# A nanobody interface with a TusA family sulfurtransferase

The target is a sulfurtransferase TusA family protein from Acetobacteraceae.

Target sequence: MLKSMSDQPDQQLDIRSETCPMTFVRTRLKLDRMAKGELLEVLYAGEEPARNLPKTATEQGHAVILHEEGRLIIRKG

Starting nanobody, numbered sequentially along the chain: EVQLVESGGGVVQPGGSLRLSCAASGFTFDDYYDSWVRQAPGKGPEWVSWIFSRDGSTFYADSVKGRFTISRDNSKNTLYLQMNSLRPEDTALYYCARDEVDDSGEPHHYSSQGTLVTVSS

Backbone model:
């Protein structure tokens, strides 16, 4: 099945140059301003954000749609 | 625009204490993080403590946990860092920072100029 055009991210955030805690801080603040159902693509680097960003997004009521190395897609809950 | 002005740095002996203050002024959004950041000579910046505006939750780097305490006085729009049991490795330039997102979803980062804390016998 081909990928739907509606699967494209609505918002993008590049935090590859950020370190803890700014990876989390910028992601949370971005999601807080987004509308329910919007998709956020997050580009990150390192093990700490790979471990913590999906966890904190889920705890805050969002859904992790895709998680690959260095890249997350989060749906605003 | 947010302006941040810190104070309270200086020279102390190991085991001593200092309290840093950071007064914020200007327009700000409701949701933001306030942080204390330090940069030791020849090192990159280290976020030592931060606090979320909405719920007041506090966070600490492992290197300072149990020794430093972050707090805010919302009536004075002032951030504090109480530093106890100071060690020579705490020597650094300390500054405060605020991170917020505007109505258009764009991030804004503000920082103070910094104050030197020297821990030496």

All structures and effects described here come from computation, not from experiment.

## The contacts around target L29, D32 and R33

With V101->Y, the nanobody is likely a poorer binder than the starting design. Binder V101 rests against target L29 and R33, whereas the mutant cannot be placed on the target with confidence. The site may suit a compact side chain better than a long aromatic one.

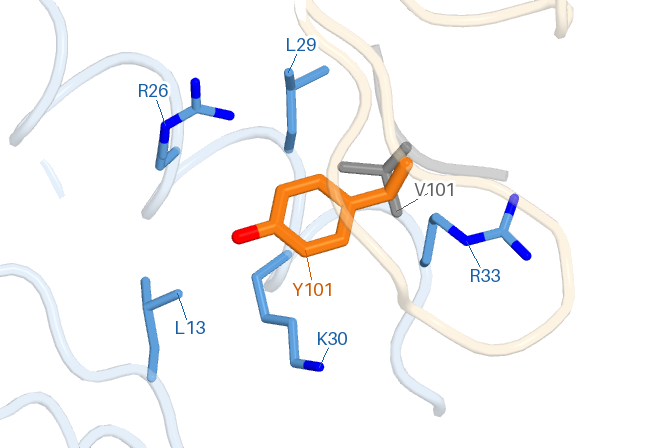
V101->Y, with the old side chain in gray, the new one in orange, and target residues including L29, K30 and R33 in blue. Each close-up shows one of several predicted models, with close polar atoms joined by dashes; the discussion ignores those that don't recur across predictions.

Carrying R54->K, the binder is predicted to bind worse than the starting design. Binder R54 forms a salt bridge with target D32, and no reliable pose emerges with lysine. Both residues are positive, so arginine's longer reach or broader hydrogen-bonding group may matter beyond its charge.

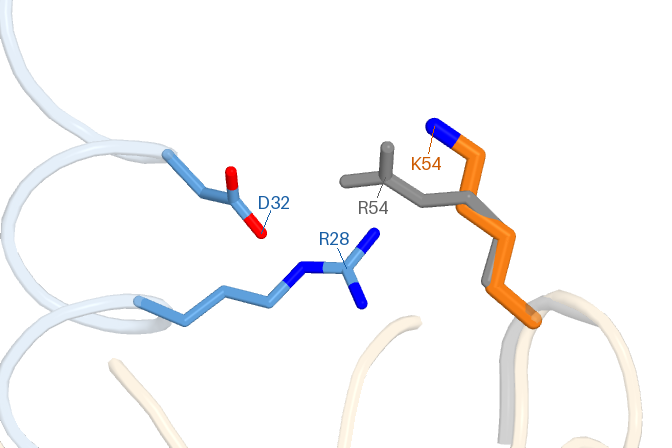
R54->K laid onto the earlier design's pose, beside target R28 and D32.

The E100->M mutant is probably a weaker binder than the starting design. Binder E100 only grazes target L29, and the mutant's placement is uncertain, so the contacts do not explain the loss.

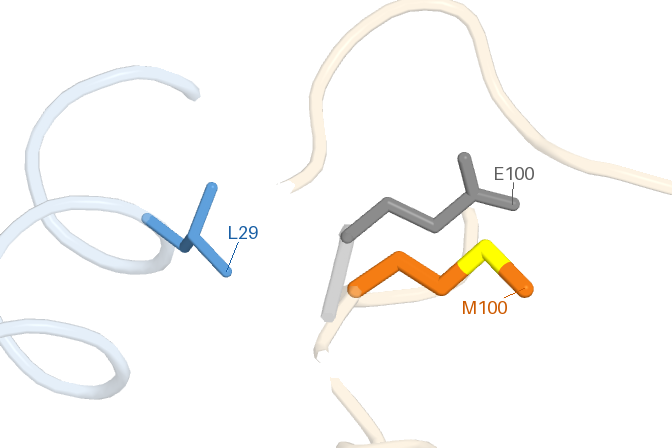
E100->M beside target L29.

The calculations indicate that V101->I disfavors complex formation. Valine's fit against target L29 and R33 gives way to an ill-defined complex, although isoleucine adds just one carbon. Together with the tyrosine result, this suggests little spare room, and V101 stays.

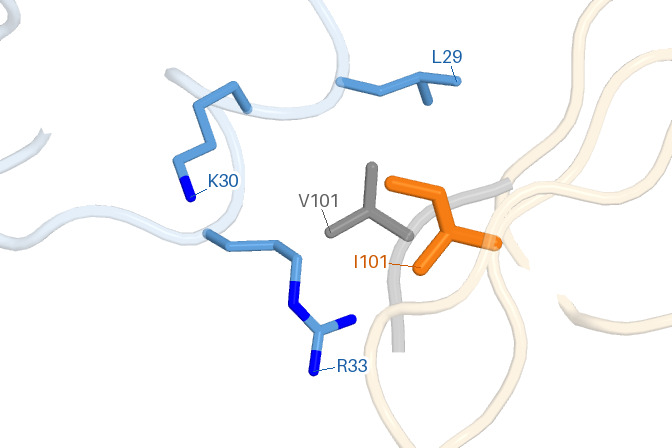
V101->I with target L29, K30 and R33.

## The patch at target P21 and M22

The W50->V form of the binder is expected to grip the target less tightly than the starting design. Binder W50 lies against target P21, a familiar pairing of an aromatic face with a proline ring. Valine yields no dependable pose, perhaps because it is too short to cover the proline.

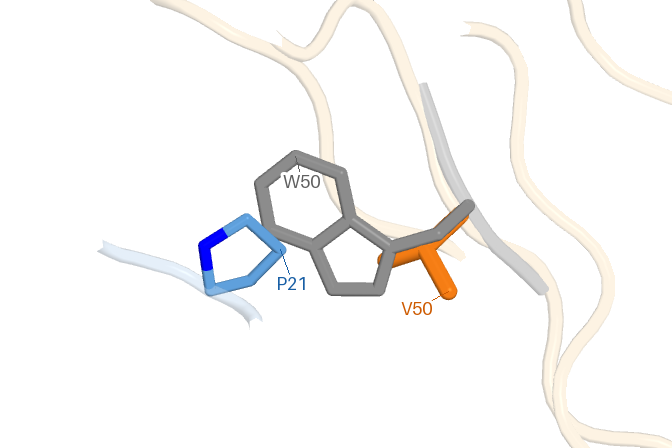
W50->V laid onto the earlier design's pose, beside target P21.

D99->Y weakens predicted affinity for the target. Binder D99 touches target M22 without forming a salt bridge, and the tyrosine mutant has no trustworthy placement. A large, rigid ring may be hard to accommodate here.

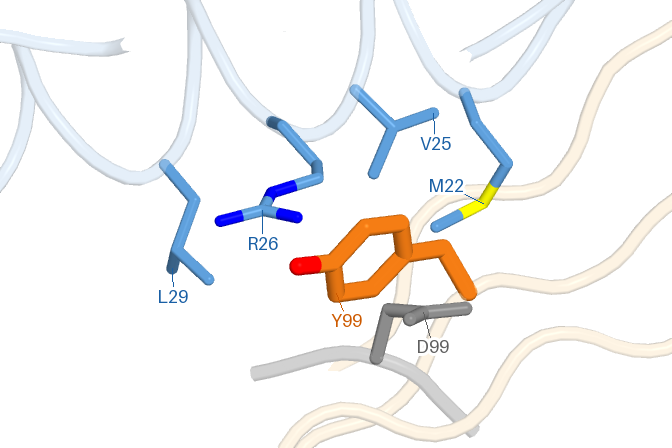
D99->Y with target M22, V25, R26 and L29.

W50->F and G105->T together likely make a poorer binder than the starting design. Originally, binder W50 covers target P21 and binder G105 makes a backbone hydrogen bond to target K30, but neither contact can be assessed in the uncertain mutant complex. Phenylalanine offers less surface and threonine restricts the backbone more than glycine, so either edit could be responsible.

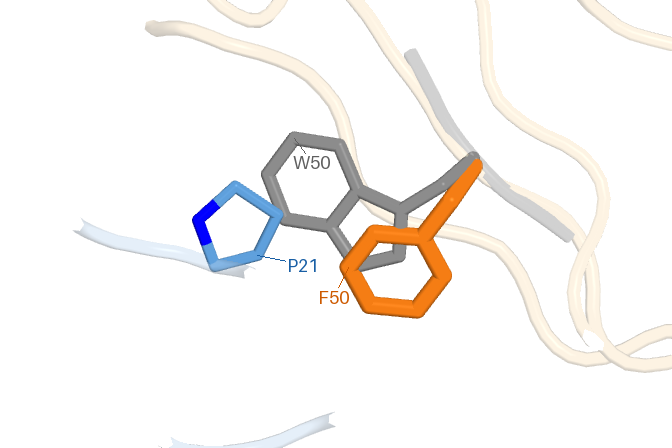
W50->F laid onto the earlier design's pose, beside target P21.

Carrying W50->Y, the binder is modelled to bind worse than the starting design, which remains the best design so far. Tyrosine keeps a ring to offer target P21, yet gives no convincing pose. Every replacement tried here is smaller than tryptophan, which suggests that the breadth of the indole matters as well as its aromatic character.

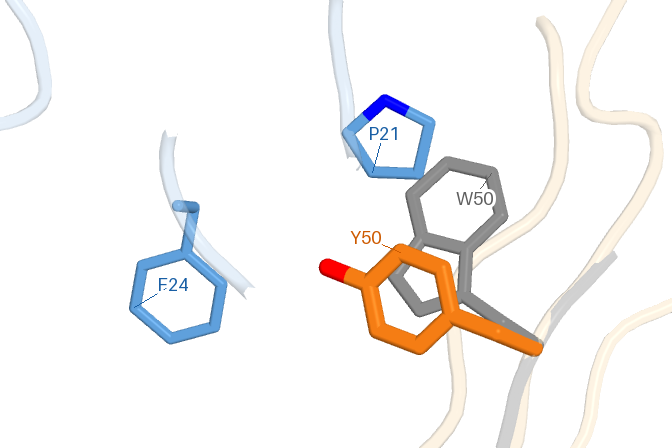
W50->Y laid onto the earlier design's pose, with target P21 and F24.

## The helical face around target V25 and L29

Carrying Y33->V and D99->L, the nanobody is probably a stronger binder than the starting design. Binder Y33 contacts target F24, V25, R28 and L29 and hydrogen-bonds to R28, while the smaller V33 keeps only V25 and L29. Where binder D99 meets target M22, L99 lies against target R26 and L29. Nearby, binder W50 gains contact with target V25, and binder F52 with target F24 and V25.

Trimming one side chain and removing a charge from the other plausibly lets the nonpolar surfaces settle together, outweighing the lost hydrogen bond. Both edits are carried forward in the best design so far.

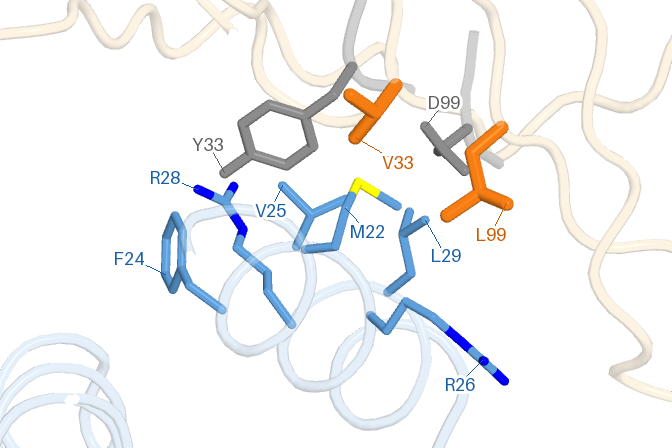
Y33->V and D99->L with target M22, F24, V25, R26, R28 and L29.

The calculations indicate that the reversal V33->Y strongly disfavors complex formation relative to the best design so far. Valine's packing on target V25 and L29 is replaced by an unresolved binding mode. Because binder L99 is still present, D99->L alone cannot account for the preceding gain. Valine matters in this setting, though leucine's own share remains unknown.

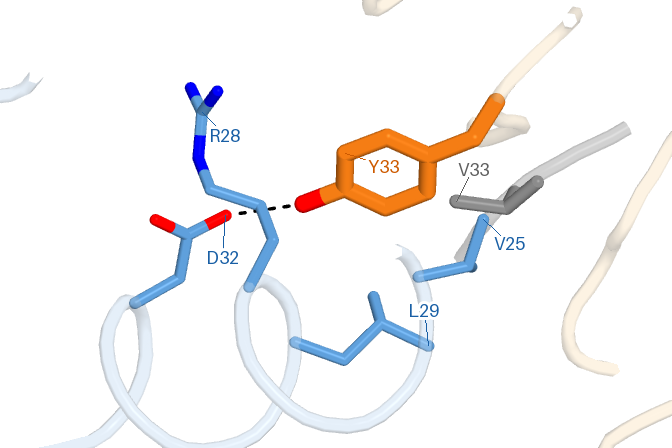
V33->Y with target V25, R28, L29 and D32.

The form with V33->W and R54->Y is predicted to grip the target far less tightly. Before these edits, binder V33 fits against target V25 and L29, while binder R54 now leans on target D32 and hydrogen-bonds to its backbone. The mutant finds no credible pose. Crowding at position 33 would agree with the tyrosine result, but its effect cannot be separated from the loss of arginine.

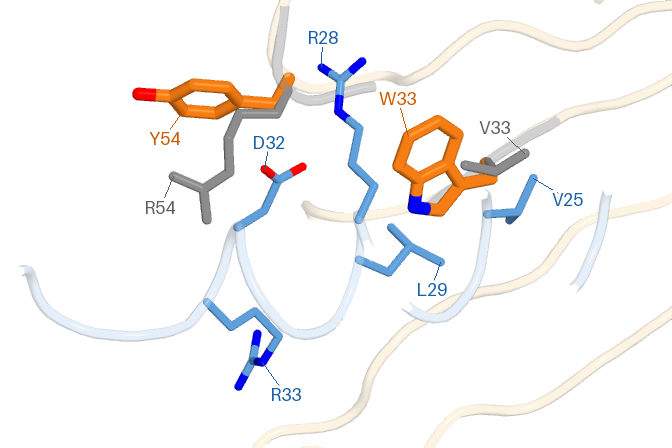
V33->W and R54->Y laid onto the earlier design's pose, with target V25, R28, L29, D32 and R33.

F52->T greatly weakens computed affinity for the target. The ring of binder F52 spans target F24, V25, R28 and L29, on successive turns of the helix, and without it the complex is poorly defined. Small, polar threonine probably cannot cover that surface, and F52 is retained.

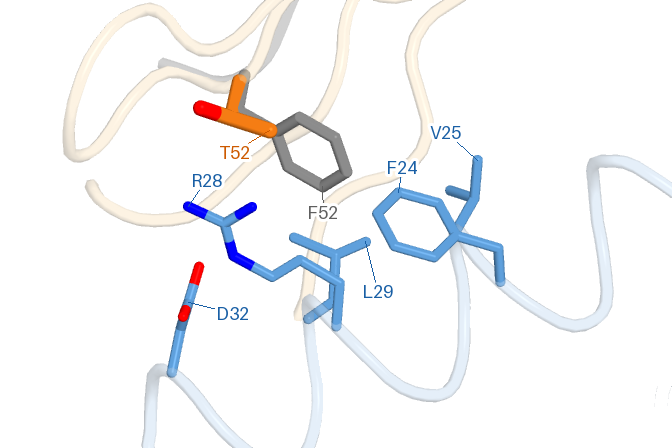
F52->T with target F24, V25, R28, L29 and D32.

## The charged residues along the target helix

With P107->Q, the nanobody is likely a better binder than the best design so far. Binder P107 simply rests on target R26. Glutamine preserves that packing and adds hydrogen bonds to both the side chain and the backbone of R26. Its amide can donate and accept hydrogen bonds, which probably explains the gain, even though binder R54 now sits near the similarly charged target R33. The edit is carried forward.

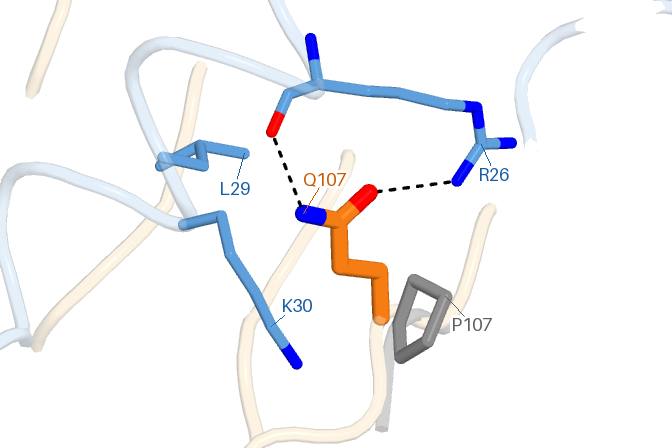
P107->Q with target R26, L29 and K30.

Carrying F52->W and D55->Q, the binder is expected to bind far worse than the best design so far. Binder W52 still meets target V25, R28 and L29 but loses F24. The salt bridge from binder D55 to target R28 dwindles to a glancing contact with glutamine.

Binder S57 also loses its hydrogen bond to target R28, and binder R54 its packing on target D32. A regained backbone hydrogen bond from binder G105 to target K30 does not compensate, nor does the separation of binder R54 from target R33. Disrupted pairing around target R28 is a plausible cause, but neither edit is tested alone.

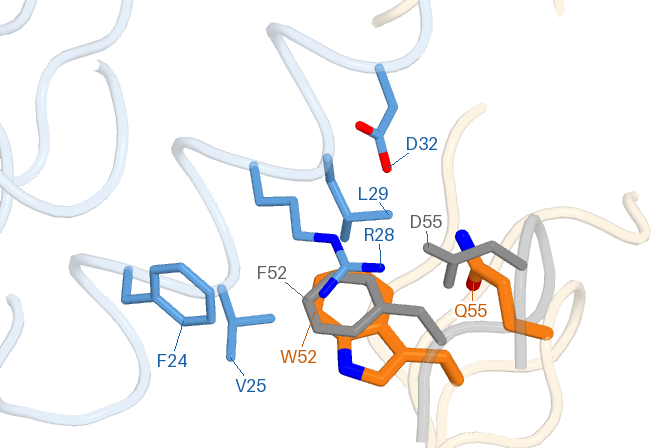
F52->W and D55->Q with target F24, V25, R28, L29 and D32.

With R54->Q and D103->I, the mutant is probably a weaker binder than the best design so far. Binder Q54 stays against target D32 and removes the like-charge pairing with target R33, but lacks arginine's hydrogen bond to the D32 backbone. Binder residue 103 only brushes target R33 in either form. The missing bond may outweigh the electrostatic relief, although D103->I could also contribute.

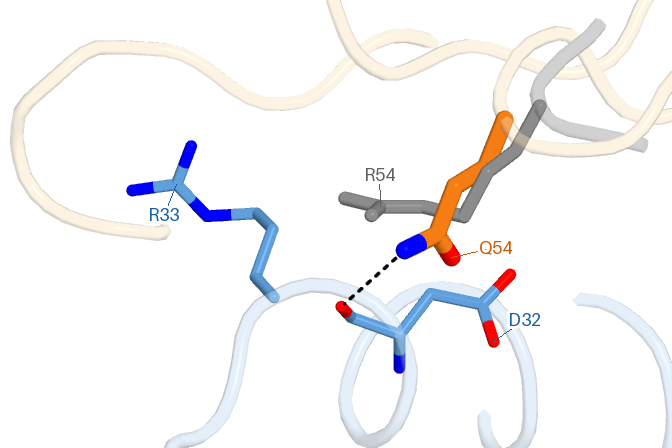
R54->Q with target D32 and R33.

The calculations indicate that Y32->E with Q107->R strongly disfavors complex formation. Binder residue 32 hardly reaches target L29 before or after. Binder R107 gains a salt bridge to target E18 and still lies against target R26, but trades glutamine's hydrogen bonds for a positive charge beside that arginine. Binder L99 loses contact with target R26, while binder V101 gains a backbone hydrogen bond to target R33. The poorer match to R26 may cost more than the new bonds return, though an effect of Y32->E cannot be excluded. Neither edit is kept.

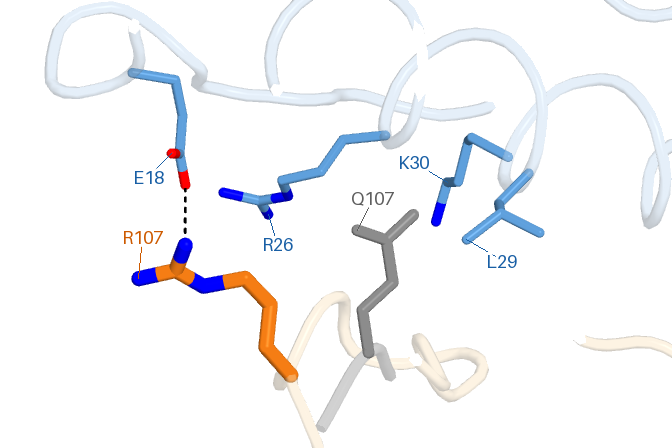
Q107->R with target E18, R26, L29 and K30.

## The interface as a whole

The best design overall carries Y33->V, D99->L and P107->Q. It is predicted to bind far better than the starting design, and its interface is modelled with moderate confidence.

Final sequence: EVQLVESGGGVVQPGGSLRLSCAASGFTFDDYVDSWVRQAPGKGPEWVSWIFSRDGSTFYADSVKGRFTISRDNSKNTLYLQMNSLRPEDTALYYCARLEVDDSGEQHHYSSQGTLVTVSS

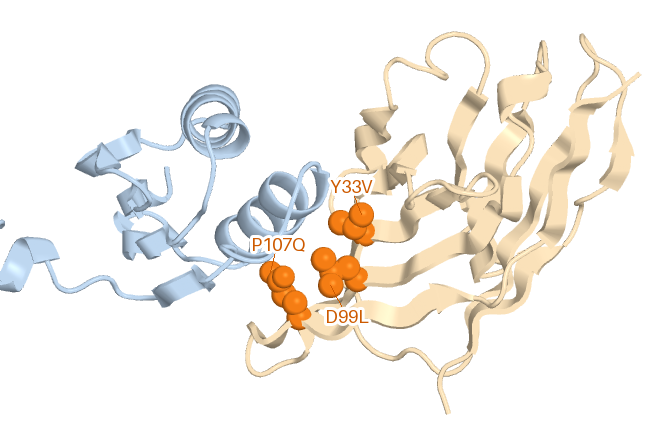
The whole final complex, with the target in pale blue, the binder in pale orange and the side chains that differ from the start as orange spheres.

The predictions favor a closely fitted nonpolar surface along the target helix. Binder W47 and W50 cover target P21, binder F59 meets target F24, and binder F52 spans target F24, V25, R28 and L29. Beside these rings, the preferred side chains are aliphatic: binder V33 on target V25 and L29, binder L99 on target M22, R26 and L29 in the final model, and binder V101 on target L29 and R33.

Around this core, the models favor polar partners for the target's charged residues. Binder Q107 hydrogen-bonds to target R26, binder D55 and S57 hold target R28, binder R54 reaches the backbone of target D32, and binder D31 and D102 engage target R33 through a salt bridge and a backbone hydrogen bond, respectively.

The predictions argue against enlarging binder V33 or V101, shrinking W50 or F52, placing tyrosine at 99 or methionine at 100, and treating lysine as a substitute for R54. With less certainty, because the evidence comes from paired edits, they also discourage removing the acidic partner of target R28 or placing a positive charge beside target R26.